A tryptophan set in a strand, in the company of aliphatic side chains and numerous arginines, distinguishes this site on Gene Transfer Agent (GTA) ORFG07 from Alphaproteobacteria. The binder is an antibody Fv, numbered sequentially along each chain. All structures and outcomes here come from computed predictions, and none is measured.

The target sequence is: MAEYDIGDLRTRAAIETSTSTDDGGGGRAVVWTKLADIWAYVRATTGSEGFVHDRLSGSVSHEIVMRHRADVTPGMRITAGTRVFEIRAVFDPDGRRRWTRCLAQERDL

The starting design, and first incumbent, is: VH: QVQLVQSGAEVKKPGASVKVSCKASGYTFTDYYMHWVRQAPGQGLEWVGWIDPDDGKTFYAQKFRGRVTMTRDTSISTAYMELSRLRSDDTAVYYCARVMEPGSPEIFMYWGRGTLVTVSS VL: QAVLTQPPSVSGAPGQRVTISCTGSSSLNLGEYFVHWYQQLPGTAPKLLIYGDDDRPSGVPDRFSGSKSGTSASLAITGLQAEDEADYYCQSNENGPRIAVFGGGTQLTVL

A model of the two together, with the target as the first chain:
């Protein structure tokens, strides 16, 4: 695993978590709330990296790395400006609780 | 309770070196970046650099490269800043500052009281 | 070299509102970086007042607020009190969070 540096974390981003509520019409309303503002490293994956684990739910378009935090889980999203990245998998890439590496799929709005 | 206790005031002659210490307590020392910031008398804040206490990696402001060395001793939770080839315009209060969270390596939440370094001929 | 510019001084009467501006040089687009604010009371170390443009750490009263628009950030202080007389610094960064940049500071006088 490559060693990351805080100087690689050049994208200003936010981590968001969701809740859903009944909208009274038989559907579900989803509300996103900010968990934290972060600096992130954002890199588009290659085709092979995009399917590293074919057991992932859906495709992966990006790798997103931040300083370690334990409260990031699949189903959250990362926003950077108008860009939205749905988190599919979360890893501790060196096992040393220094970095959180997310595999994510960018969504069109 | 996070505390940063800095070493006492120093008086140095031009050309000498000074090593300021910052002893941390109340948190896991290796989890948080430590920054050094100085303030000359009557002047603003000037960033000197940072150290990651986990692996000892450093980054220095360009003005200080070649003259500053930041180190740490994890066994006593202490960070150090050494400045060499001192000049009279290095006279300042030197602060250590711990970042707010590991994920916020640029936000200076906790500050030492400062160490006055006076450089006089 | 990135520079953050603040007015050298501002003043206000007790109970009034004051604002302190922080403007990035052409090489520092504050729209792409977070802005943080520090209060330094006479003879003391700086204290974090606002982070991430507009968030307050625990223990900072809500009469202190931050905002950012375009290349300019602002610290607002409402209900001005005598103990607010201090120096105020904005801070941002270059190369992501790698390099810190402080403004020159603003001396607030409470009249």
């Amino acid at each position: 695993m490559a060693e990351y540096d805080i100087g690689d974390l050049r994208t200003r981003a936010a981590i968001e978590t969701s809740t859903s509520t009944d909208d009274g019409g038989g559907g579900r309303a989803v509300v996103w709330t900010k968990l934290a503002d972060i600096w992130a490293y954002v890199r588009a994956t290659t085709g092979s990296e995009g399917f590293v684990h074919d057991r992932l739910s859906g495709s992966v378009s990006h790798e997103i790395v931040m300083r370690h935090r334990a409260d990031v889980t699949p189903g959250m999203r990362i926003t950077a400006g108008t860009r939205v990245f749905e988190i599919r998998a979360v890893f501790d890439p060196d096992g040393r609780r220094r970095w959180t590496r997310c595999l994510a799929q960018e969504r069109d709005l | 309770q996070v505390q940063l206790v800095q070493s006492g005031a120093e008086v140095k002659k031009p050309g000498a070196s000074v090593k300021v210490s910052c002893k941390a307590s109340g948190y896991t020392f290796t989890d948080y970046y430590m920054h050094w910031v100085r303030q000359a008398p009557g002047q603003g804040l000037e960033w000197v650099g940072w150290i990651d206490p986990d692996d000892g990696k450093t980054f220095y402001a360009q003005k200080f490269r070649g003259r500053v060395t930041m180190t740490r001793d994890t066994s006593i939770s202490t960070a150090y800043m050494e400045l060499s080839r001192l000049r009279s315009d290095d006279t300042a209060v030197y602060y250590c500052a711990r970042v707010m969270e590991p994920g916020s390596p640029e936000i200076f939440m906790y500050w030492g009281r400062g160490t006055l370094v006076t450089v006089s001929s | 070299q990135a520079v953050l510019t603040q007015p050298p001084s501002v003043s206000g009467a007790p109970g009034q509102r004051v604002t302190i501006s922080c403007t990035g040089s052409s090489s520092l687009n504050l729209g792409e970086y977070f802005v943080h604010w520090y209060q330094q009371l006479p003879g003391t170390a700086p204290k974090l007042l606002i982070y991430g443009d507009d968030d307050r750490p625990s223990g900072v009263p809500d009469r202190f607020s931050g905002s950012k628009s375009g290349t300019s950030a602002s610290l607002a202080i409402t209900g001005l009190q005598a103990e607010d007389e201090a120096d105020y610094y904005c801070q941002s960064n270059e190369n992501g969070p790698r390099i810190a940049v402080f403004g020159g500071g603003t001396q607030l006088t409470v009249l």

The first step combines heavy-chain D54K with light-chain N95L, and predicted binding is greatly reduced. In the incumbent, the aspartate forms a salt bridge with target R98 and the asparagine hydrogen-bonds to target R10. The variant cannot be placed reliably, but a lysine would be expected to repel arginine, and a leucine side chain cannot accept a hydrogen bond. Either mutation could be responsible.

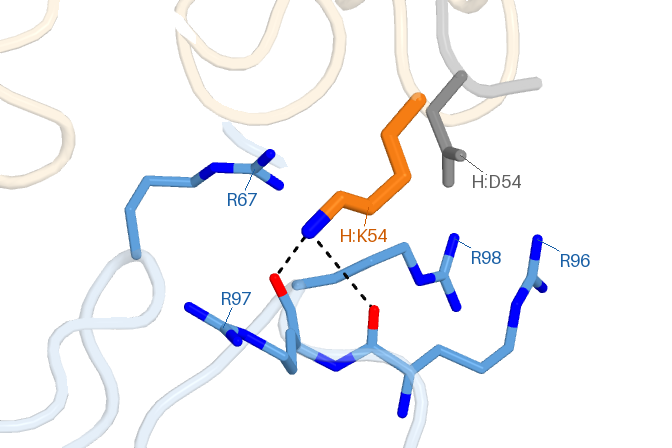
Heavy-chain D54K is shown with target R67 and R96 to R98, with the old side chain gray, the new one orange and target residues blue. Here and below, any dashes link polar atoms that lie close in one sampled model; a bond that most other predictions lack is treated as absent in the text.

Heavy-chain P102I with light-chain R98K also reduces predicted binding sharply. The proline only grazes target R67 and H68, while the arginine pairs with target D5, rests against G7 and lies near the like charge of R10. Lysine keeps the charge with a different geometry, and removing proline may loosen CDR-H3, but without a dependable model the cause stays open.

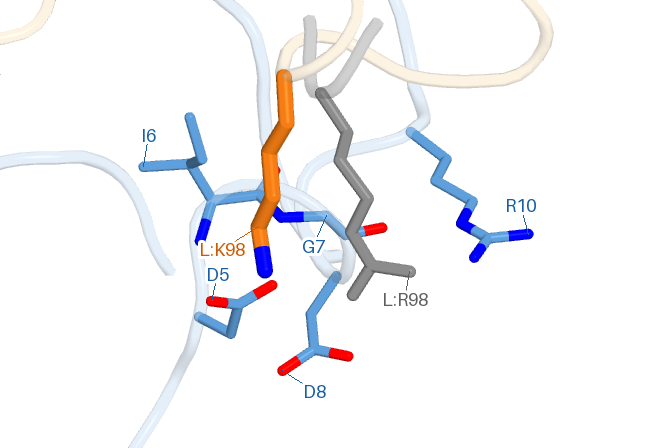
Light-chain R98K is overlaid on the earlier pose, beside target D5, G7 and R10.

With heavy-chain D52Y and light-chain R98E, predicted binding is improved, and both mutations enter the incumbent. The heavy-chain position trades a salt bridge with target R98 for a hydrogen bond to target R67. The light-chain glutamate still lies against target G7 and removes the repulsion with R10, although it now sits near the like charge of target D5. An acid may suit this arginine-rich surface overall, but the two contributions cannot be separated.

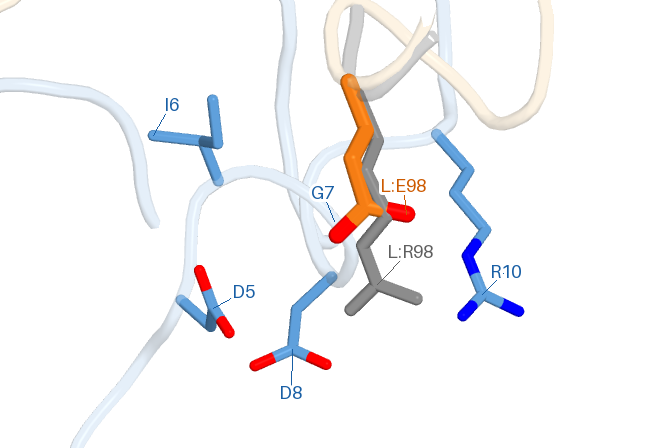
Light-chain R98E is shown with target D5, G7 and R10.

Heavy-chain P102D, made alone, improves predicted binding and is carried forward. The proline has no persistent contact, whereas the aspartate makes a backbone hydrogen bond with target R69. Nearby, heavy-chain P105 gains contact with target R67, and heavy-chain E106 stops packing against target W39. Freeing the backbone from the proline ring plausibly lets the loop settle differently.

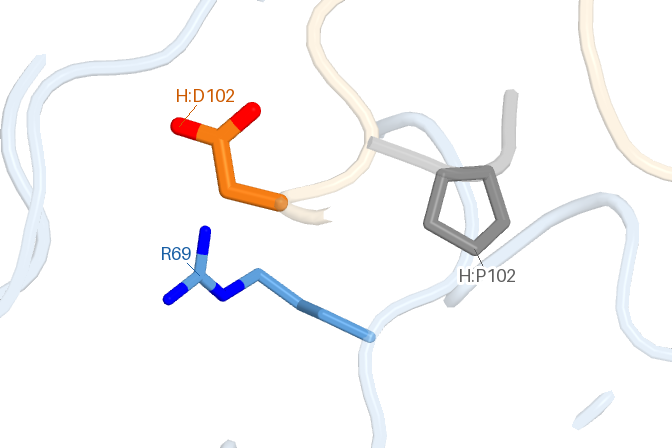
Heavy-chain P102D is shown with target R69, the old binder superimposed on the new pose.

The next step pairs heavy-chain M100F and P105L, and predicted binding is strongly reduced. Neither residue at position 100 engages the target steadily, and the leucine meets target I6 and R67 just as the proline does. Light-chain P97 loses its contact with target I6, a change that hardly explains so large a decline.

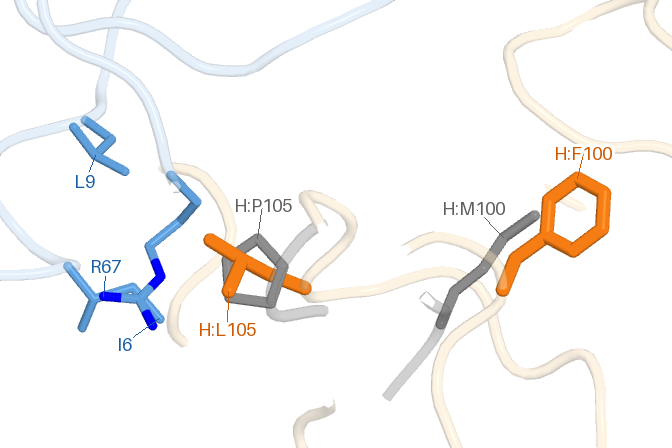
Heavy-chain P105L and M100F are shown with target I6, L9 and R67.

Heavy-chain P105L by itself reduces predicted binding, though less severely, which suggests that M100F adds to the harm in the preceding pair. The leucine retains target I6 and R67 and also reaches L9. Heavy-chain E106 regains its packing on target W39, while heavy-chain Y52 loses contact with target R98. Additional hydrophobic contact evidently does not guarantee a better fit.

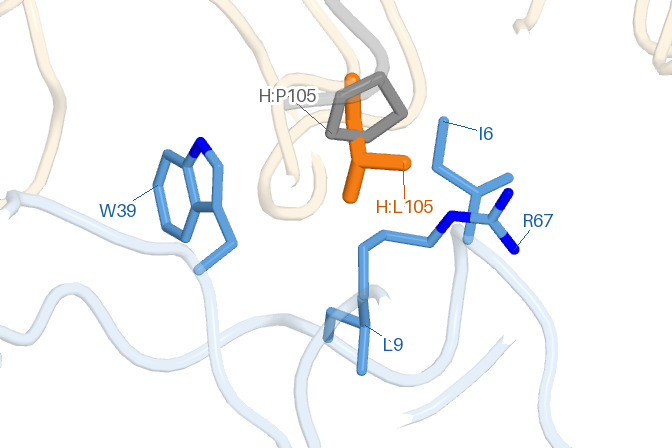
Heavy-chain P105L appears among target I6, L9, W39 and R67.

When light-chain Y33L and G96E are combined, predicted binding is greatly reduced. In the incumbent, the tyrosine lies against target W39, and the glycine skirts target L9, R10 and W39. No trustworthy complex emerges for the variant; lost aromatic packing and crowding at the glycine are both plausible causes.

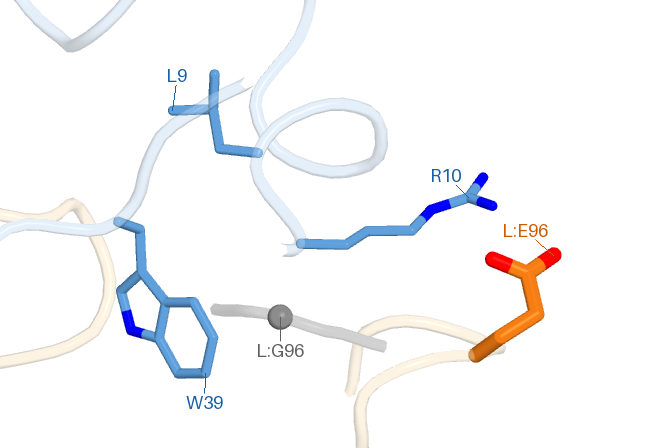
Light-chain G96E is placed on the earlier pose, near target L9, R10 and W39.

Light-chain F34S with G96F likewise brings a large reduction in predicted binding, and leaves the arrangement of the complex uncertain. The original phenylalanine covers target R12, D37, I38 and W39, a surface that serine is too small to span. The second mutation puts a bulky ring where the glycine only brushes the target.

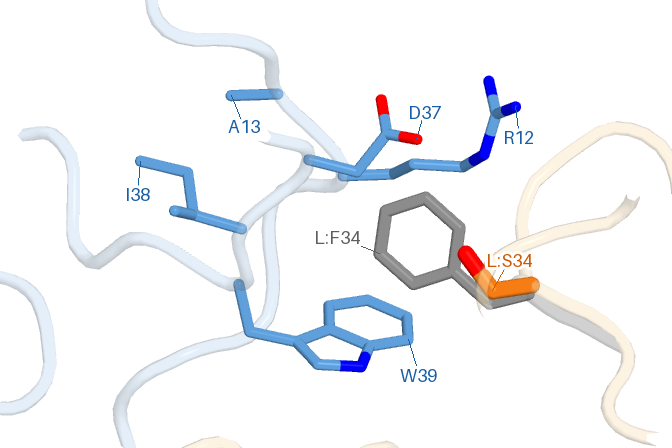
Light-chain F34S is overlaid on the earlier pose, with target R12, D37, I38 and W39.

After light-chain G96S and A100M, predicted binding is again much reduced, with no reliable placement. The alanine has no lasting target contact, so methionine might act by disturbing the antibody's own packing. Alternatively, even serine may be unsuitable beside target L9, R10 and W39, since glycine permits backbone turns that other residues resist.

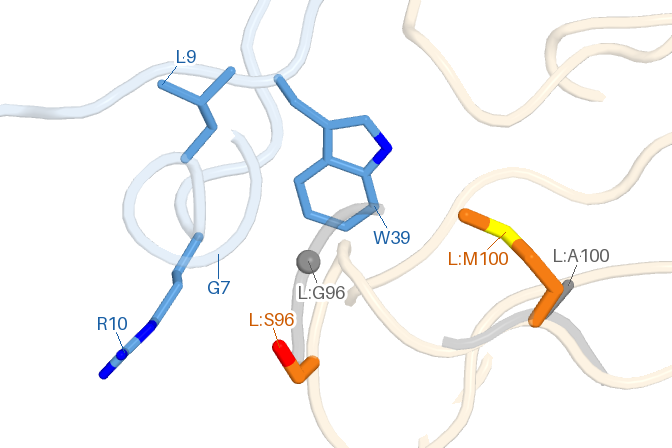
Light-chain G96S and A100M are set on the earlier pose, with target L9, R10 and W39.

Light-chain G31S together with G96F reduces predicted binding severely, and the variant finds no convincing orientation. Both glycines touch the target only lightly, the first at R12. Every variant that replaces light-chain G96 fares badly, which implicates that position, although each carries a second mutation.

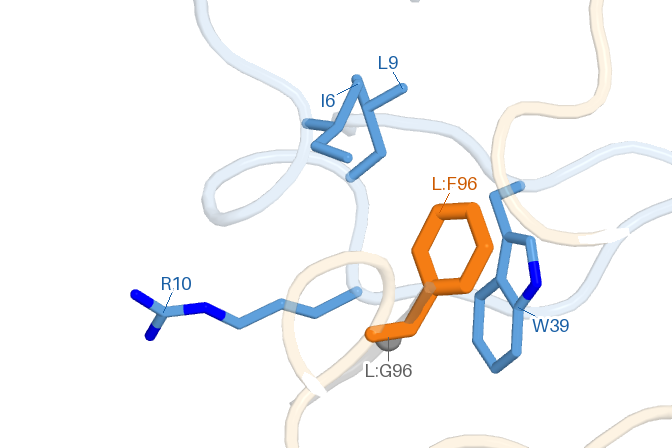
Light-chain G96F is superimposed on the earlier pose, near target I6, L9, R10 and W39.

Heavy-chain P105L returns alongside heavy-chain I107V, and predicted binding is improved, so both join the incumbent. Where the proline meets target I6 and R67, the leucine now rests on target D37 and I38. Heavy-chain D102 gains a salt bridge with target R69, heavy-chain S104 packs against target I38, and heavy-chain D31 makes a backbone hydrogen bond with target R67. In exchange, heavy-chain Y52 leaves R67, and heavy-chain E106 loses its hydrogen bond to target W39. Because P105L alone is unfavorable in the same background, I107V makes the difference. Neither isoleucine nor valine contacts the target steadily, so the smaller residue probably acts by letting CDR-H3 rearrange.

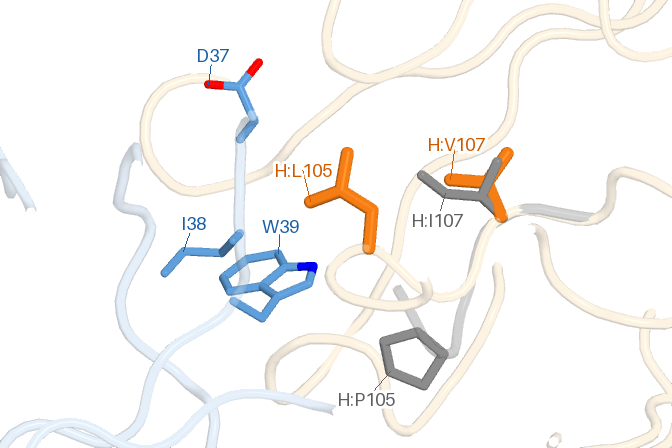
Heavy-chain P105L and I107V are shown with target D37, I38 and W39, the old binder laid over the new pose.

Heavy-chain D31L and W50Y leave predicted binding essentially unchanged, and the incumbent stands. Leucine keeps the backbone hydrogen bond with target R67 and replaces a salt bridge to target R97 with packing against the same residue. Tyrosine covers target I6 as tryptophan does. Both positions keep their partners, which may explain the tolerance.

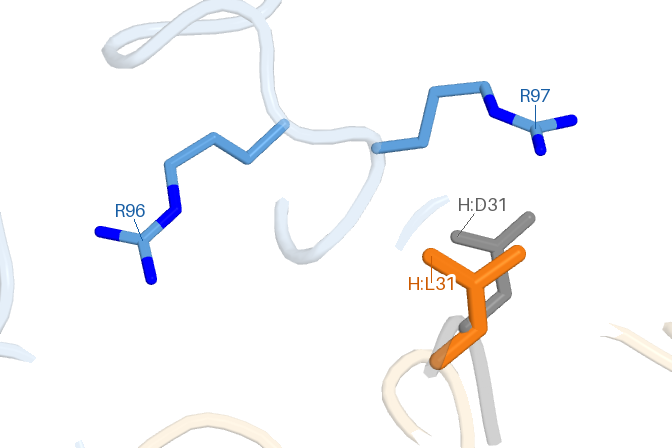
Heavy-chain D31L is shown beside target R96 and R97.

With heavy-chain Y33I and the light-chain reversion E98R, predicted binding is greatly reduced. The incumbent's tyrosine contacts target I6 and R67, and its glutamate contacts target I6 and G7. The variant yields no dependable structure, but isoleucine may fail to span both partners, and arginine may restore the repulsion with target R10.

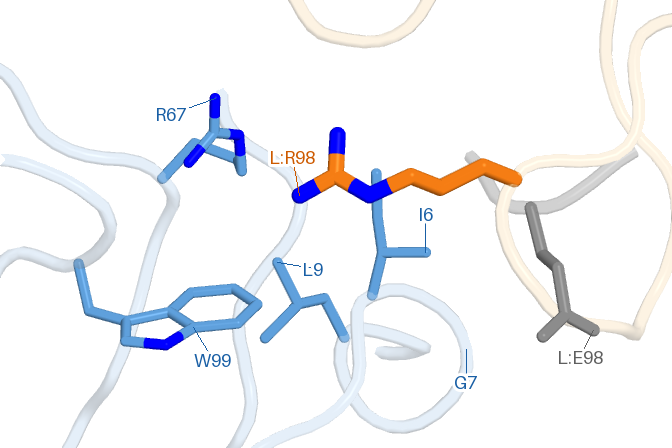
Light-chain E98R is overlaid on the earlier pose, with target I6, G7, L9 and R67.

Heavy-chain D54E and L105F produce a large reduction in predicted binding. Glutamate preserves the aspartate's salt bridge, now with target R96, but phenylalanine sits on target I6 instead of D37 and I38. Heavy-chain S104 loses its packing on target I38 and its backbone bond with W39, and heavy-chain D102 exchanges its salt bridge to target R69 for a backbone hydrogen bond. Although heavy-chain E106 regains target W39, the shifted loop seems the likelier cause.

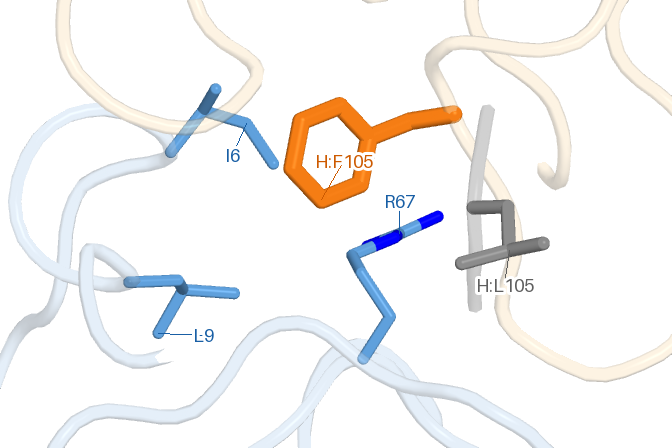
Heavy-chain L105F is shown with target I6, L9 and R67, the old binder superimposed on the new pose.

The best design carries heavy-chain D52Y, P102D, P105L and I107V with light-chain R98E. Its predicted binding is greatly improved over the start, and its interface is modelled with confidence.

Its sequence is: VH: QVQLVQSGAEVKKPGASVKVSCKASGYTFTDYYMHWVRQAPGQGLEWVGWIYPDDGKTFYAQKFRGRVTMTRDTSISTAYMELSRLRSDDTAVYYCARVMEDGSLEVFMYWGRGTLVTVSS VL: QAVLTQPPSVSGAPGQRVTISCTGSSSLNLGEYFVHWYQQLPGTAPKLLIYGDDDRPSGVPDRFSGSKSGTSASLAITGLQAEDEADYYCQSNENGPEIAVFGGGTQLTVL

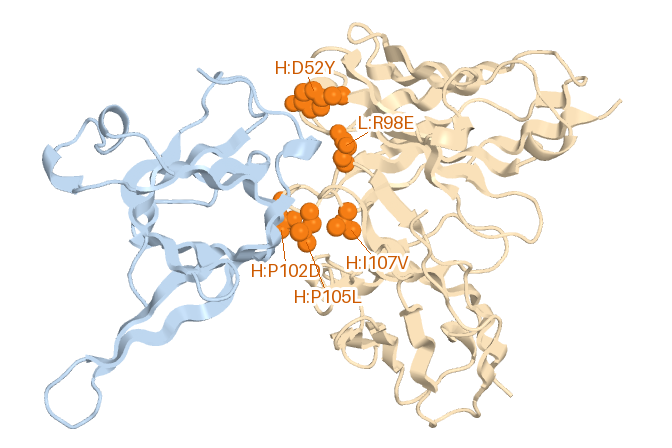
The whole final complex is shown with the target pale blue, the binder pale orange and side chains that differ from the start as orange spheres.

The predictions favor a binder that covers the target's hydrophobic residues with rings: light-chain Y33, F34 and P97 on target W39, and heavy-chain Y33 and a tryptophan or tyrosine at heavy-chain position 50 on target I6. Around these, they favor acids facing arginines, with heavy-chain D54, D55, D102 and E106 meeting target R96, R98, R69 and R67, respectively, and light-chain D53 meeting target R12. Light-chain N95 supplies a polar partner for target R10, and the better designs have glutamate at light-chain position 98. In CDR-H3, leucine at heavy-chain position 105 is favored only with valine at 107, where it lies along target D37 and I38. The changes to avoid, mostly inferred from paired mutations, are positive charge near the target's arginines, loss of the central aromatic rings, phenylalanine at heavy-chain position 100 or 105, and replacement of light-chain G96.